User: A methionine on one helix of my target, a DUF1636 domain-containing protein from Alphaproteobacteria, sits near the middle of a minibinder's site.

Target: MILSICTRCRDGQENILVKRGGRRFAEALMRRITAGKSLVVRGVHCMSQCKRPCVVSFMSANSFTYSFGDLDPEDAEHIDAVIEFTGLYGESNEGFVLRDQRPKPLQAGILGRYPPLETNSDLVSNLSQFVGPN

Starting binder: GKPSPEDAVKVLEEKNSILLAFNYKTPNGYYIFAFYNLKTGKSTYSISEDITEEDRKEILEKFEEAVEEAKKELAQ

This is the structural model for those sequences.
């Protein structure tokens, strides 16, 4: 799985805390990240969610993609929620995690859940039914 | 050297830089925590001081497996 962190988002605390909210969130997360499997982490300059900082995304090949916002760098519950989701996403079928299974900050804080190009999920129409003679 | 969250974020802010975050704990309770830079091959890590050679070998094997899995995921 790939965890993308928006490191350049501003959360409005920069006049007091100096560093950008995205950078503070990334530092807090990297201090406590404990994933023991192939967790790849990258920085992203912008995910176009500047009104709901801070922002991360989760993706993997042939899996649902998640984007989460409203993450507070100074709230340990928010950092823990992202860490917990690395396990939930990694153990899931096709990256699909039900709302009730997600930690609370990642329930209301979801920005989107996007299907992979091809999936057998009941949430998505099967594209092959539109390909055929006549 | 030891893992630094601040230095890891500086790497994440670099163009085309990607980190593998690796944690492993052996059944005997010996552990490693590492940041591995997939672009440069450089790493920082923290490992238990009293680790046996057997547990060190297991940790190294698990780390190498994690690096190869990460490379496969990035090749997709």

How do the two meet?

Expert: The binder's first helix lies against the target helix carrying Met30, and its first strand pairs with target Leu39 and Val41. All structures and binding changes here are computed, and none is confirmed by measurement. Each step makes substitutions in the running best, initially the starting binder.

User: Binder Leu19 shares a backbone hydrogen bond with target Val41, while Glu69 has no steady contact. Is complex formation favoured or disfavoured by L19G/E69L?

Expert: Strongly disfavoured, in the prediction, and no reliable pose emerges. Glycine can still make backbone bonds, but its flexibility may loosen the pairing strand.

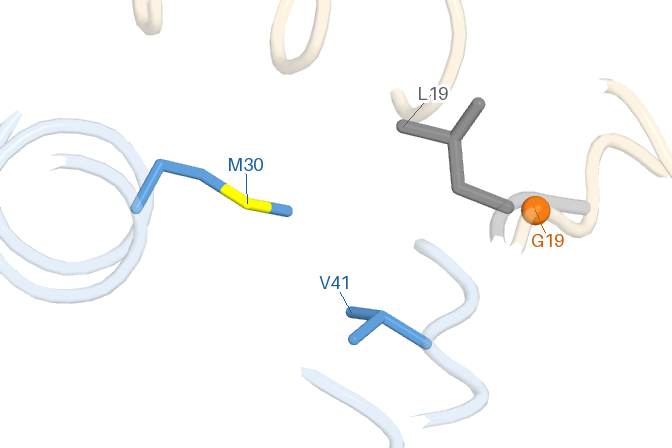
L19G near target Met30 and Val41, with the old side chain gray, the new orange and target residues blue. Only one of the repeated predictions is pictured each time, with dashes for its possible hydrogen bonds; the discussion ignores those that don't recur across predictions.

User: Binder Ile18 grazes target Val40 to Arg42, Phe22 has no steady partner, and Phe35 rests on target Met30 and Ile33. Does I18T/F22M/F35V improve or worsen binding?

Expert: It worsens predicted binding. Thr18 meets target Arg42 and Met22 meets target Ser38, but binder Val35 and Phe33 lose their hold. Less aromatic cover over the hydrophobic patch may be the cost.

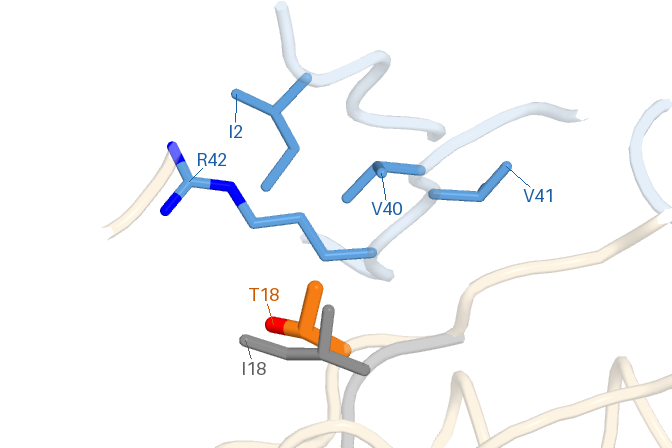
I18T beside target Ile2, Val40, Val41 and Arg42.

User: Binder Glu13 touches target Thr7 and forms a salt bridge with target Arg23; Glu69 has no steady contact. Would E13G/E69D count as affinity-maturing?

Expert: No, it erodes predicted affinity. Gly13 only brushes target Gly43, and Asp69 finds no partner. Losing the salt bridge is a likely cause, and glycine also tends to destabilize helices.

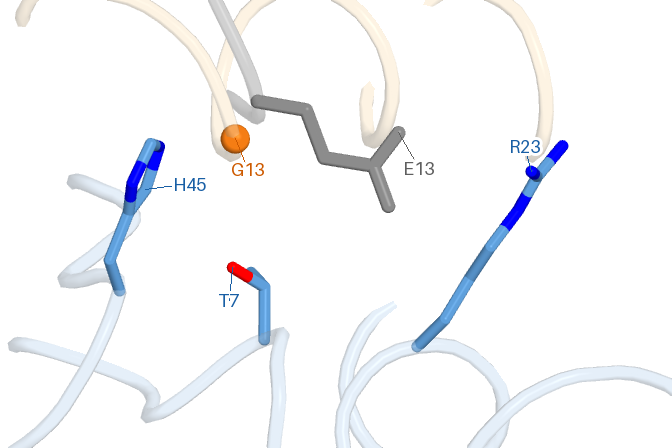
E13G with target Thr7, Arg23 and His45.

User: Binder Asn23 hydrogen-bonds to the backbone of target Ile33 and touches Thr34 and Gly36. Binder Ile51 has no steady contact, and Ala70 skims target Val40. Is the complex favoured by N23R/I51A/A70G?

Expert: Favoured, as modelled, and this becomes the running best. Binder Arg23 bonds to the backbone of target Arg31 and Ile33, while its own backbone pairs with target Gly36 and Lys37. Arginine's long reach and several donors plausibly suit the carbonyls at this helix end. Ala51 and Gly70 add no contacts, but their share cannot be separated.

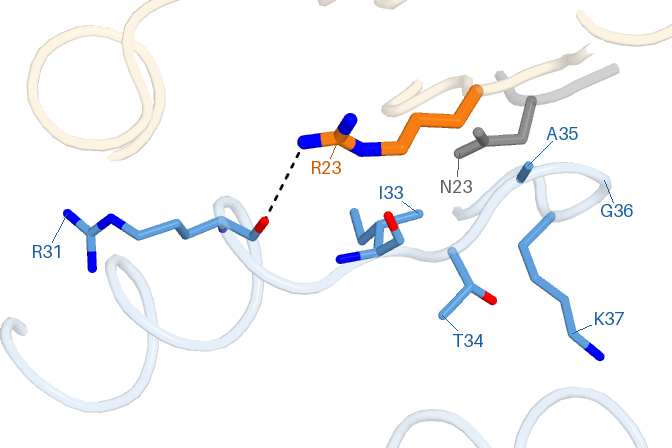
N23R beside target Arg31 and Ile33 through Lys37.

User: Binder Leu19 pairs with target Val41, and Leu20 lightly touches target Ser38 to Val40. Does L19M/L20F help or hurt binding?

Expert: The prediction is much worse. Met19 keeps the pairing and reaches target Met30, and Phe20 rests on target Val40, while contacts with target Ser38 and Ile2 disappear elsewhere. Extra bulk may disturb the fit, though the contacts hardly explain so large a drop.

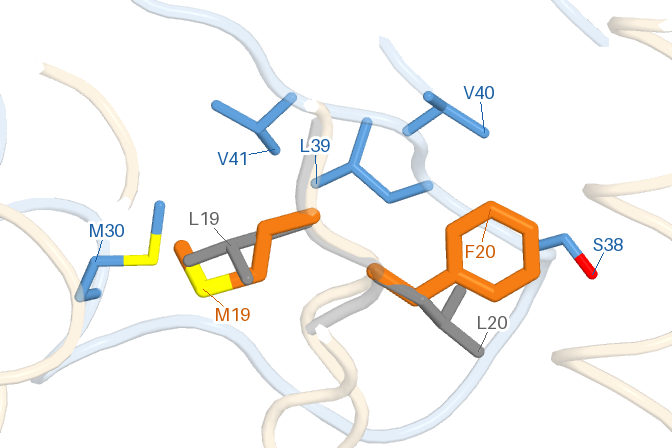
L19M/L20F with target Met30 and Ser38 through Val41.

User: Binder Glu6 forms a salt bridge with target Arg31 but lies against the like-charged Glu27. Binder Lys25 grazes target Ala35. Would E6L/K25F mature affinity?

Expert: No, predicted affinity falls sharply, with no dependable pose. Leucine removes the repulsion but also the salt bridge, which may matter more; Phe25 could contribute too.

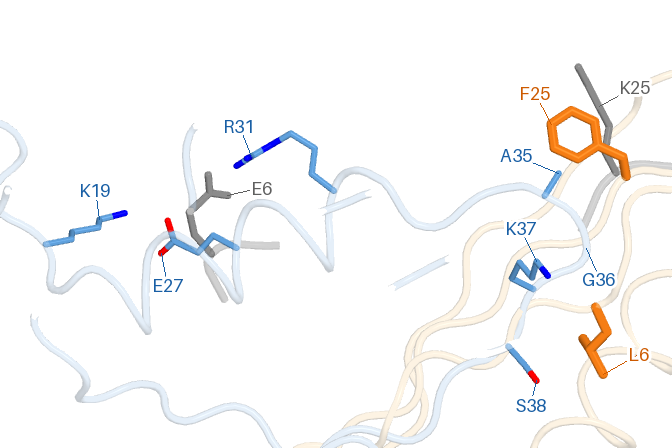
E6L/K25F laid onto the earlier pose, near target Glu27, Arg31 and Ala35.

User: Binder Ala21 pairs with the backbone of target Leu39, and Tyr24 brushes target Gly36. Is complex formation favoured by A21S/Y24V?

Expert: It is predicted to be heavily disfavoured. Ser21 keeps the pairing and touches target Met30, which binder Phe35 no longer does; Val24 still brushes target Gly36. A hydroxyl may be unwelcome in these hydrophobic surroundings.

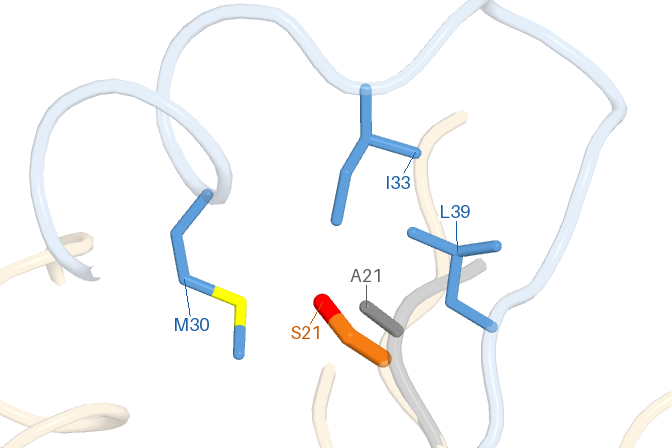
A21S among target Met30, Ile33 and Leu39.

User: Binder Val9 sits against target Arg23, Ala26 and Glu27. The binder's own Arg23 bonds to the backbone of target Arg31 and Ile33. Does V9I/R23K improve binding?

Expert: It greatly worsens computed binding. Yet Ile9 keeps the same partners and Lys23 keeps the hydrogen bonds, trading target Thr34 for Ala35. Binder Glu13 slips off target Thr7, but the contacts leave the loss largely unexplained.

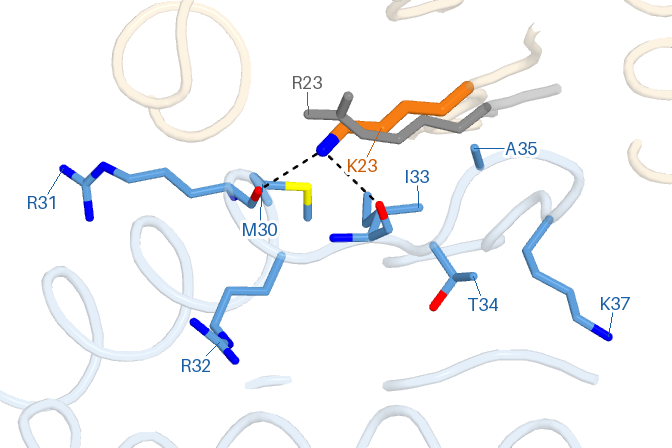
R23K beside target Arg31, Ile33, Thr34, Ala35 and Lys37.

User: Binder Glu13 bridges to target Arg23, Ile18 skims target Val40 to Arg42, and Leu74 grazes target Ile2. Is E13W/I18K/L74P affinity-maturing?

Expert: No, expected affinity drops steeply, and the binder has no credible placement. Tryptophan forfeits the salt bridge, lysine brings positive charge near target Arg42, and proline can break a helix. Any could be responsible.

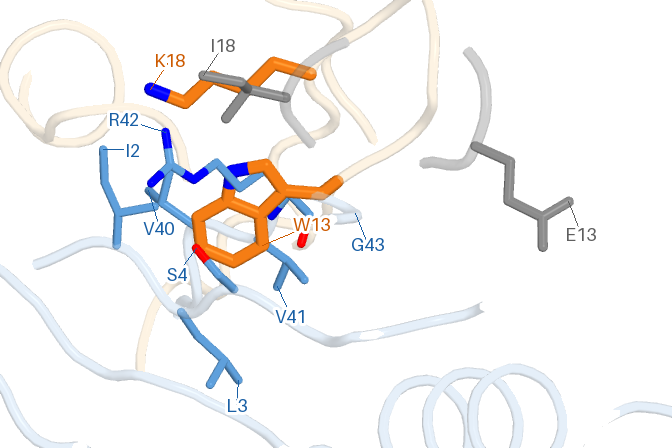
E13W/I18K laid onto the earlier pose, with target Ile2 and Val40 through Gly43.

User: Besides that salt bridge, binder Glu13 touches target Thr7, and Phe22 now rests on target Ser38. Is the complex favoured or disfavoured by E13D/F22N?

Expert: Strongly disfavoured in the modelling, which settles on no trustworthy pose. Aspartate keeps the charge but may be too short for target Arg23, while asparagine gives up the ring's packing surface.

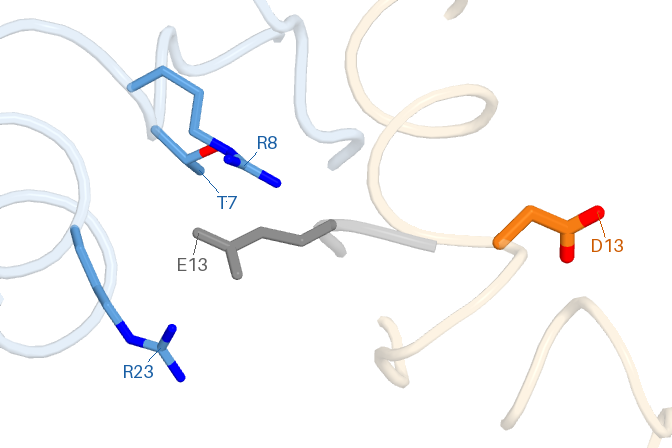
E13D laid onto the earlier pose, near target Thr7, Arg8 and Arg23.

User: Binder Pro3 has no steady contact, and Leu20 only skims target Ser38 to Val40. Does P3V/L20V improve or worsen binding?

Expert: It improves predicted binding and becomes the running best. Neither valine gains a contact, but binder Phe22 reaches target Gly36, and binder Phe33 replaces Phe35 against target Met30. Valine's preference for strands may steady position 20, although the contacts give no direct explanation.

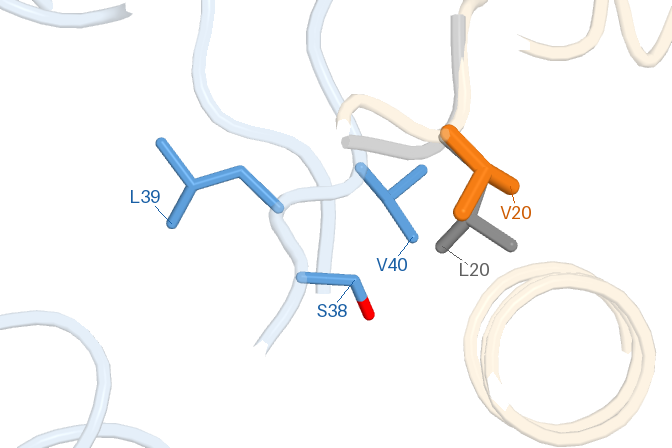
L20V across from target Ser38, Leu39 and Val40.

User: Binder Ala8 grazes target Met30, and binder Arg23 both touches and hydrogen-bonds to target Arg31 and Ile33. Would A8V/R23A mature affinity?

Expert: No, it severely erodes modelled affinity. Val8 packs against target Met30, and Ala23 still pairs with target Gly36, but the side-chain hydrogen bonds are gone. Their loss, or crowding by valine, could account for it.

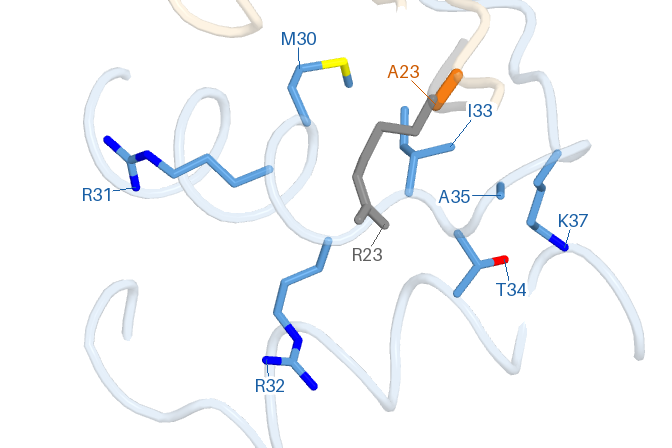
R23A with target Met30 through Ala35 and Lys37.

User: Binder Glu13 pairs with target Arg23, Leu19 with the backbone of target Val41, and Ala66 brushes target Ser38. Is complex formation favoured by E13D/L19R/A66H?

Expert: It is strongly disfavoured by prediction, leaving no convincing pose. The acid is shortened again, and arginine puts a charge on a strand beside hydrophobic target residues. Histidine's part is unknown.

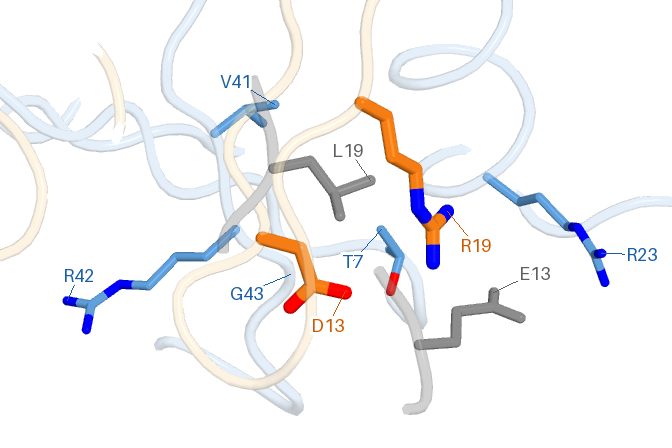
L19R and E13D laid onto the earlier pose, near target Thr7, Arg23 and Val41 through Gly43.

User: Binder Pro5 lies against target Met30 and Arg31, and binder Arg23 bonds to the backbone of target Arg31 and Ile33. Does P5F/R23M help or hurt binding?

Expert: It hurts predicted binding. Phe5 adds contact with target Glu27, and Met23 lies against target Ile33 and Ala35. Methionine has length but no side-chain donors, which probably matters here.

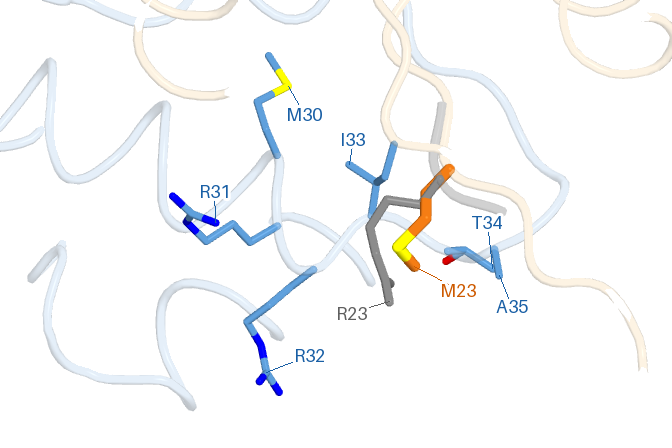
R23M alongside target Met30 through Ala35.

User: Binder Glu6 sits by target Glu27 and bridges to Arg31, while binder Leu12 packs against target Val41 and Arg42. Is E6R/L12D an affinity-maturing change?

Expert: No, computed affinity is far lower, and no reliable pose remains. Arg6 could attract target Glu27 but would repel target Arg31, and Asp12 probably pays to bury a charge where leucine fitted.

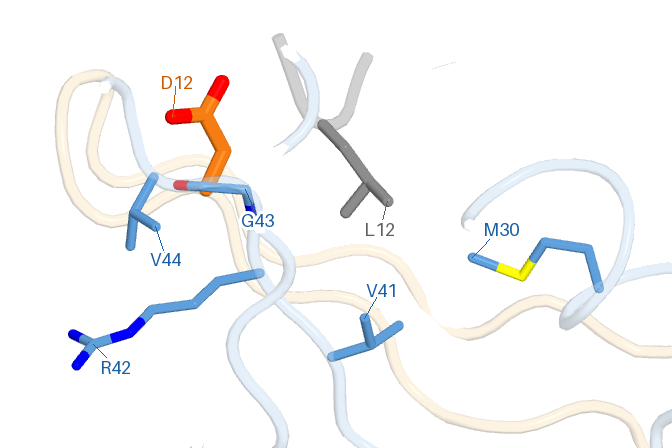
L12D laid onto the earlier pose, near target Met30 and Val41 through Val44.

User: Binder Ser17 lightly touches target Val41 and Arg42, and Phe33 rests on target Met30. Is the complex favoured or disfavoured by S17A/F33Y?

Expert: Favoured, according to the prediction, making this the running best. Tyr33 keeps the packing and adds a hydrogen bond to the backbone of target Met30, while binder Arg23 lets go of target Arg31. Ala17 stays peripheral. The hydroxyl is a plausible source of the gain, but is not tested alone.

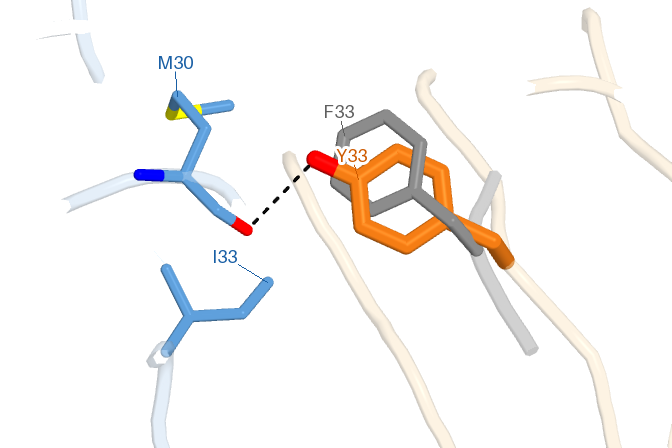
F33Y beside target Met30 and Ile33.

User: Binder Val20 skims target Ser38 to Val40, and binder Arg23 bonds to target Ile33 and Gly36. Does V20W/R23S improve binding?

Expert: It makes predicted binding far worse, with no dependable pose. Tryptophan may crowd the paired strands, as phenylalanine may have, and serine probably cannot match arginine's reach.

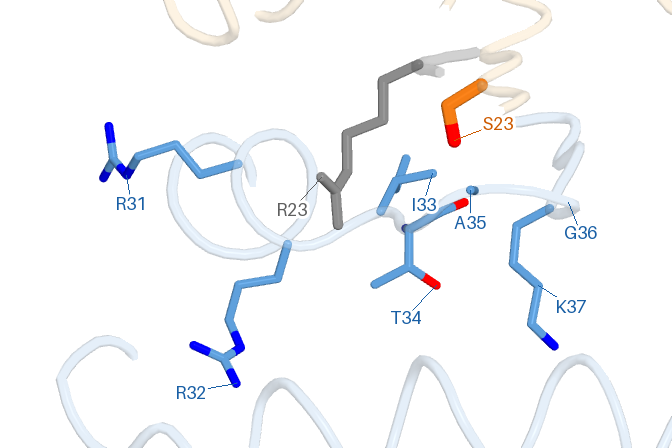
R23S laid onto the earlier pose, near target Arg31 through Lys37.

User: Binder Ala21 pairs with target Leu39, and Glu73 now only grazes target Met1, Ser38 and Val40. Would A21E/E73K mature affinity?

Expert: No, it badly erodes predicted affinity and yields no credible pose. Glutamate would push a large, charged group toward the hydrophobic patch, echoing serine's possible trouble there, though the charge reversal at 73 may contribute.

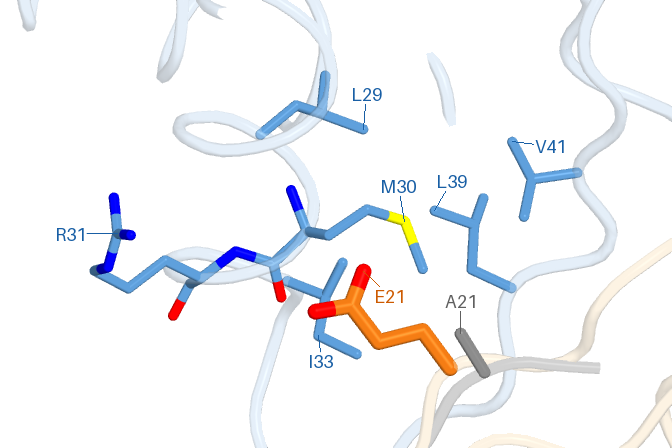
A21E laid onto the earlier pose, among target Met30, Ile33, Leu39 and Val41.

User: Which design is best overall?

Expert: The one carrying P3V/S17A/L20V/N23R/F33Y/I51A/A70G. It is predicted to bind far better than the start, with a confidently modelled interface.

Its sequence: GKVSPEDAVKVLEEKNAILVAFRYKTPNGYYIYAFYNLKTGKSTYSISEDATEEDRKEILEKFEEAVEEGKKELAQ

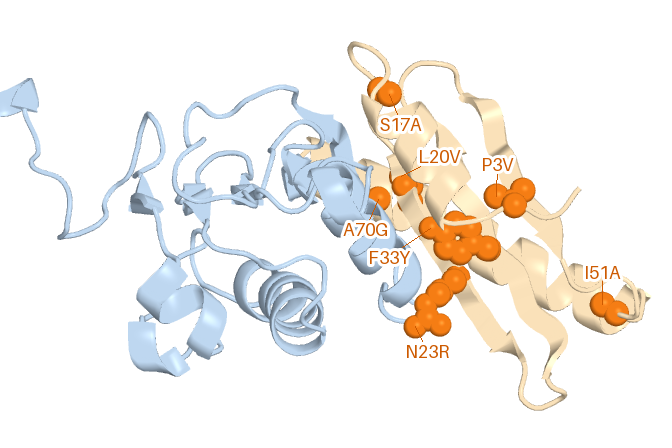
The final complex, with the target pale blue, the binder pale orange and side chains differing from the start as orange spheres.

User: What does this target want from a binder?

Expert: Every step changes several residues, so single-position preferences are inferences. The predictions favour nonpolar cover for target Met30 from binder Pro5, Val9 and Leu12, with Tyr33 supplying both a ring and a hydrogen bond. They favour glutamates at binder 6 and 13, facing target Arg31 and Arg23.

Along the strand, they favour binder Leu19 and a small, nonpolar Ala21 pairing with target Val41 and Leu39, with a compact Val20 between them and Phe22 against target Gly36 and Lys37. At binder 23 they favour arginine reaching the backbone of target Ile33; even the design with lysine fares poorly.

They argue against glycine or large aromatics at the centre of that strand, polar or charged groups in the hydrophobic patch, and shortening or removing either acid. Extra contacts alone do not ensure better predicted binding.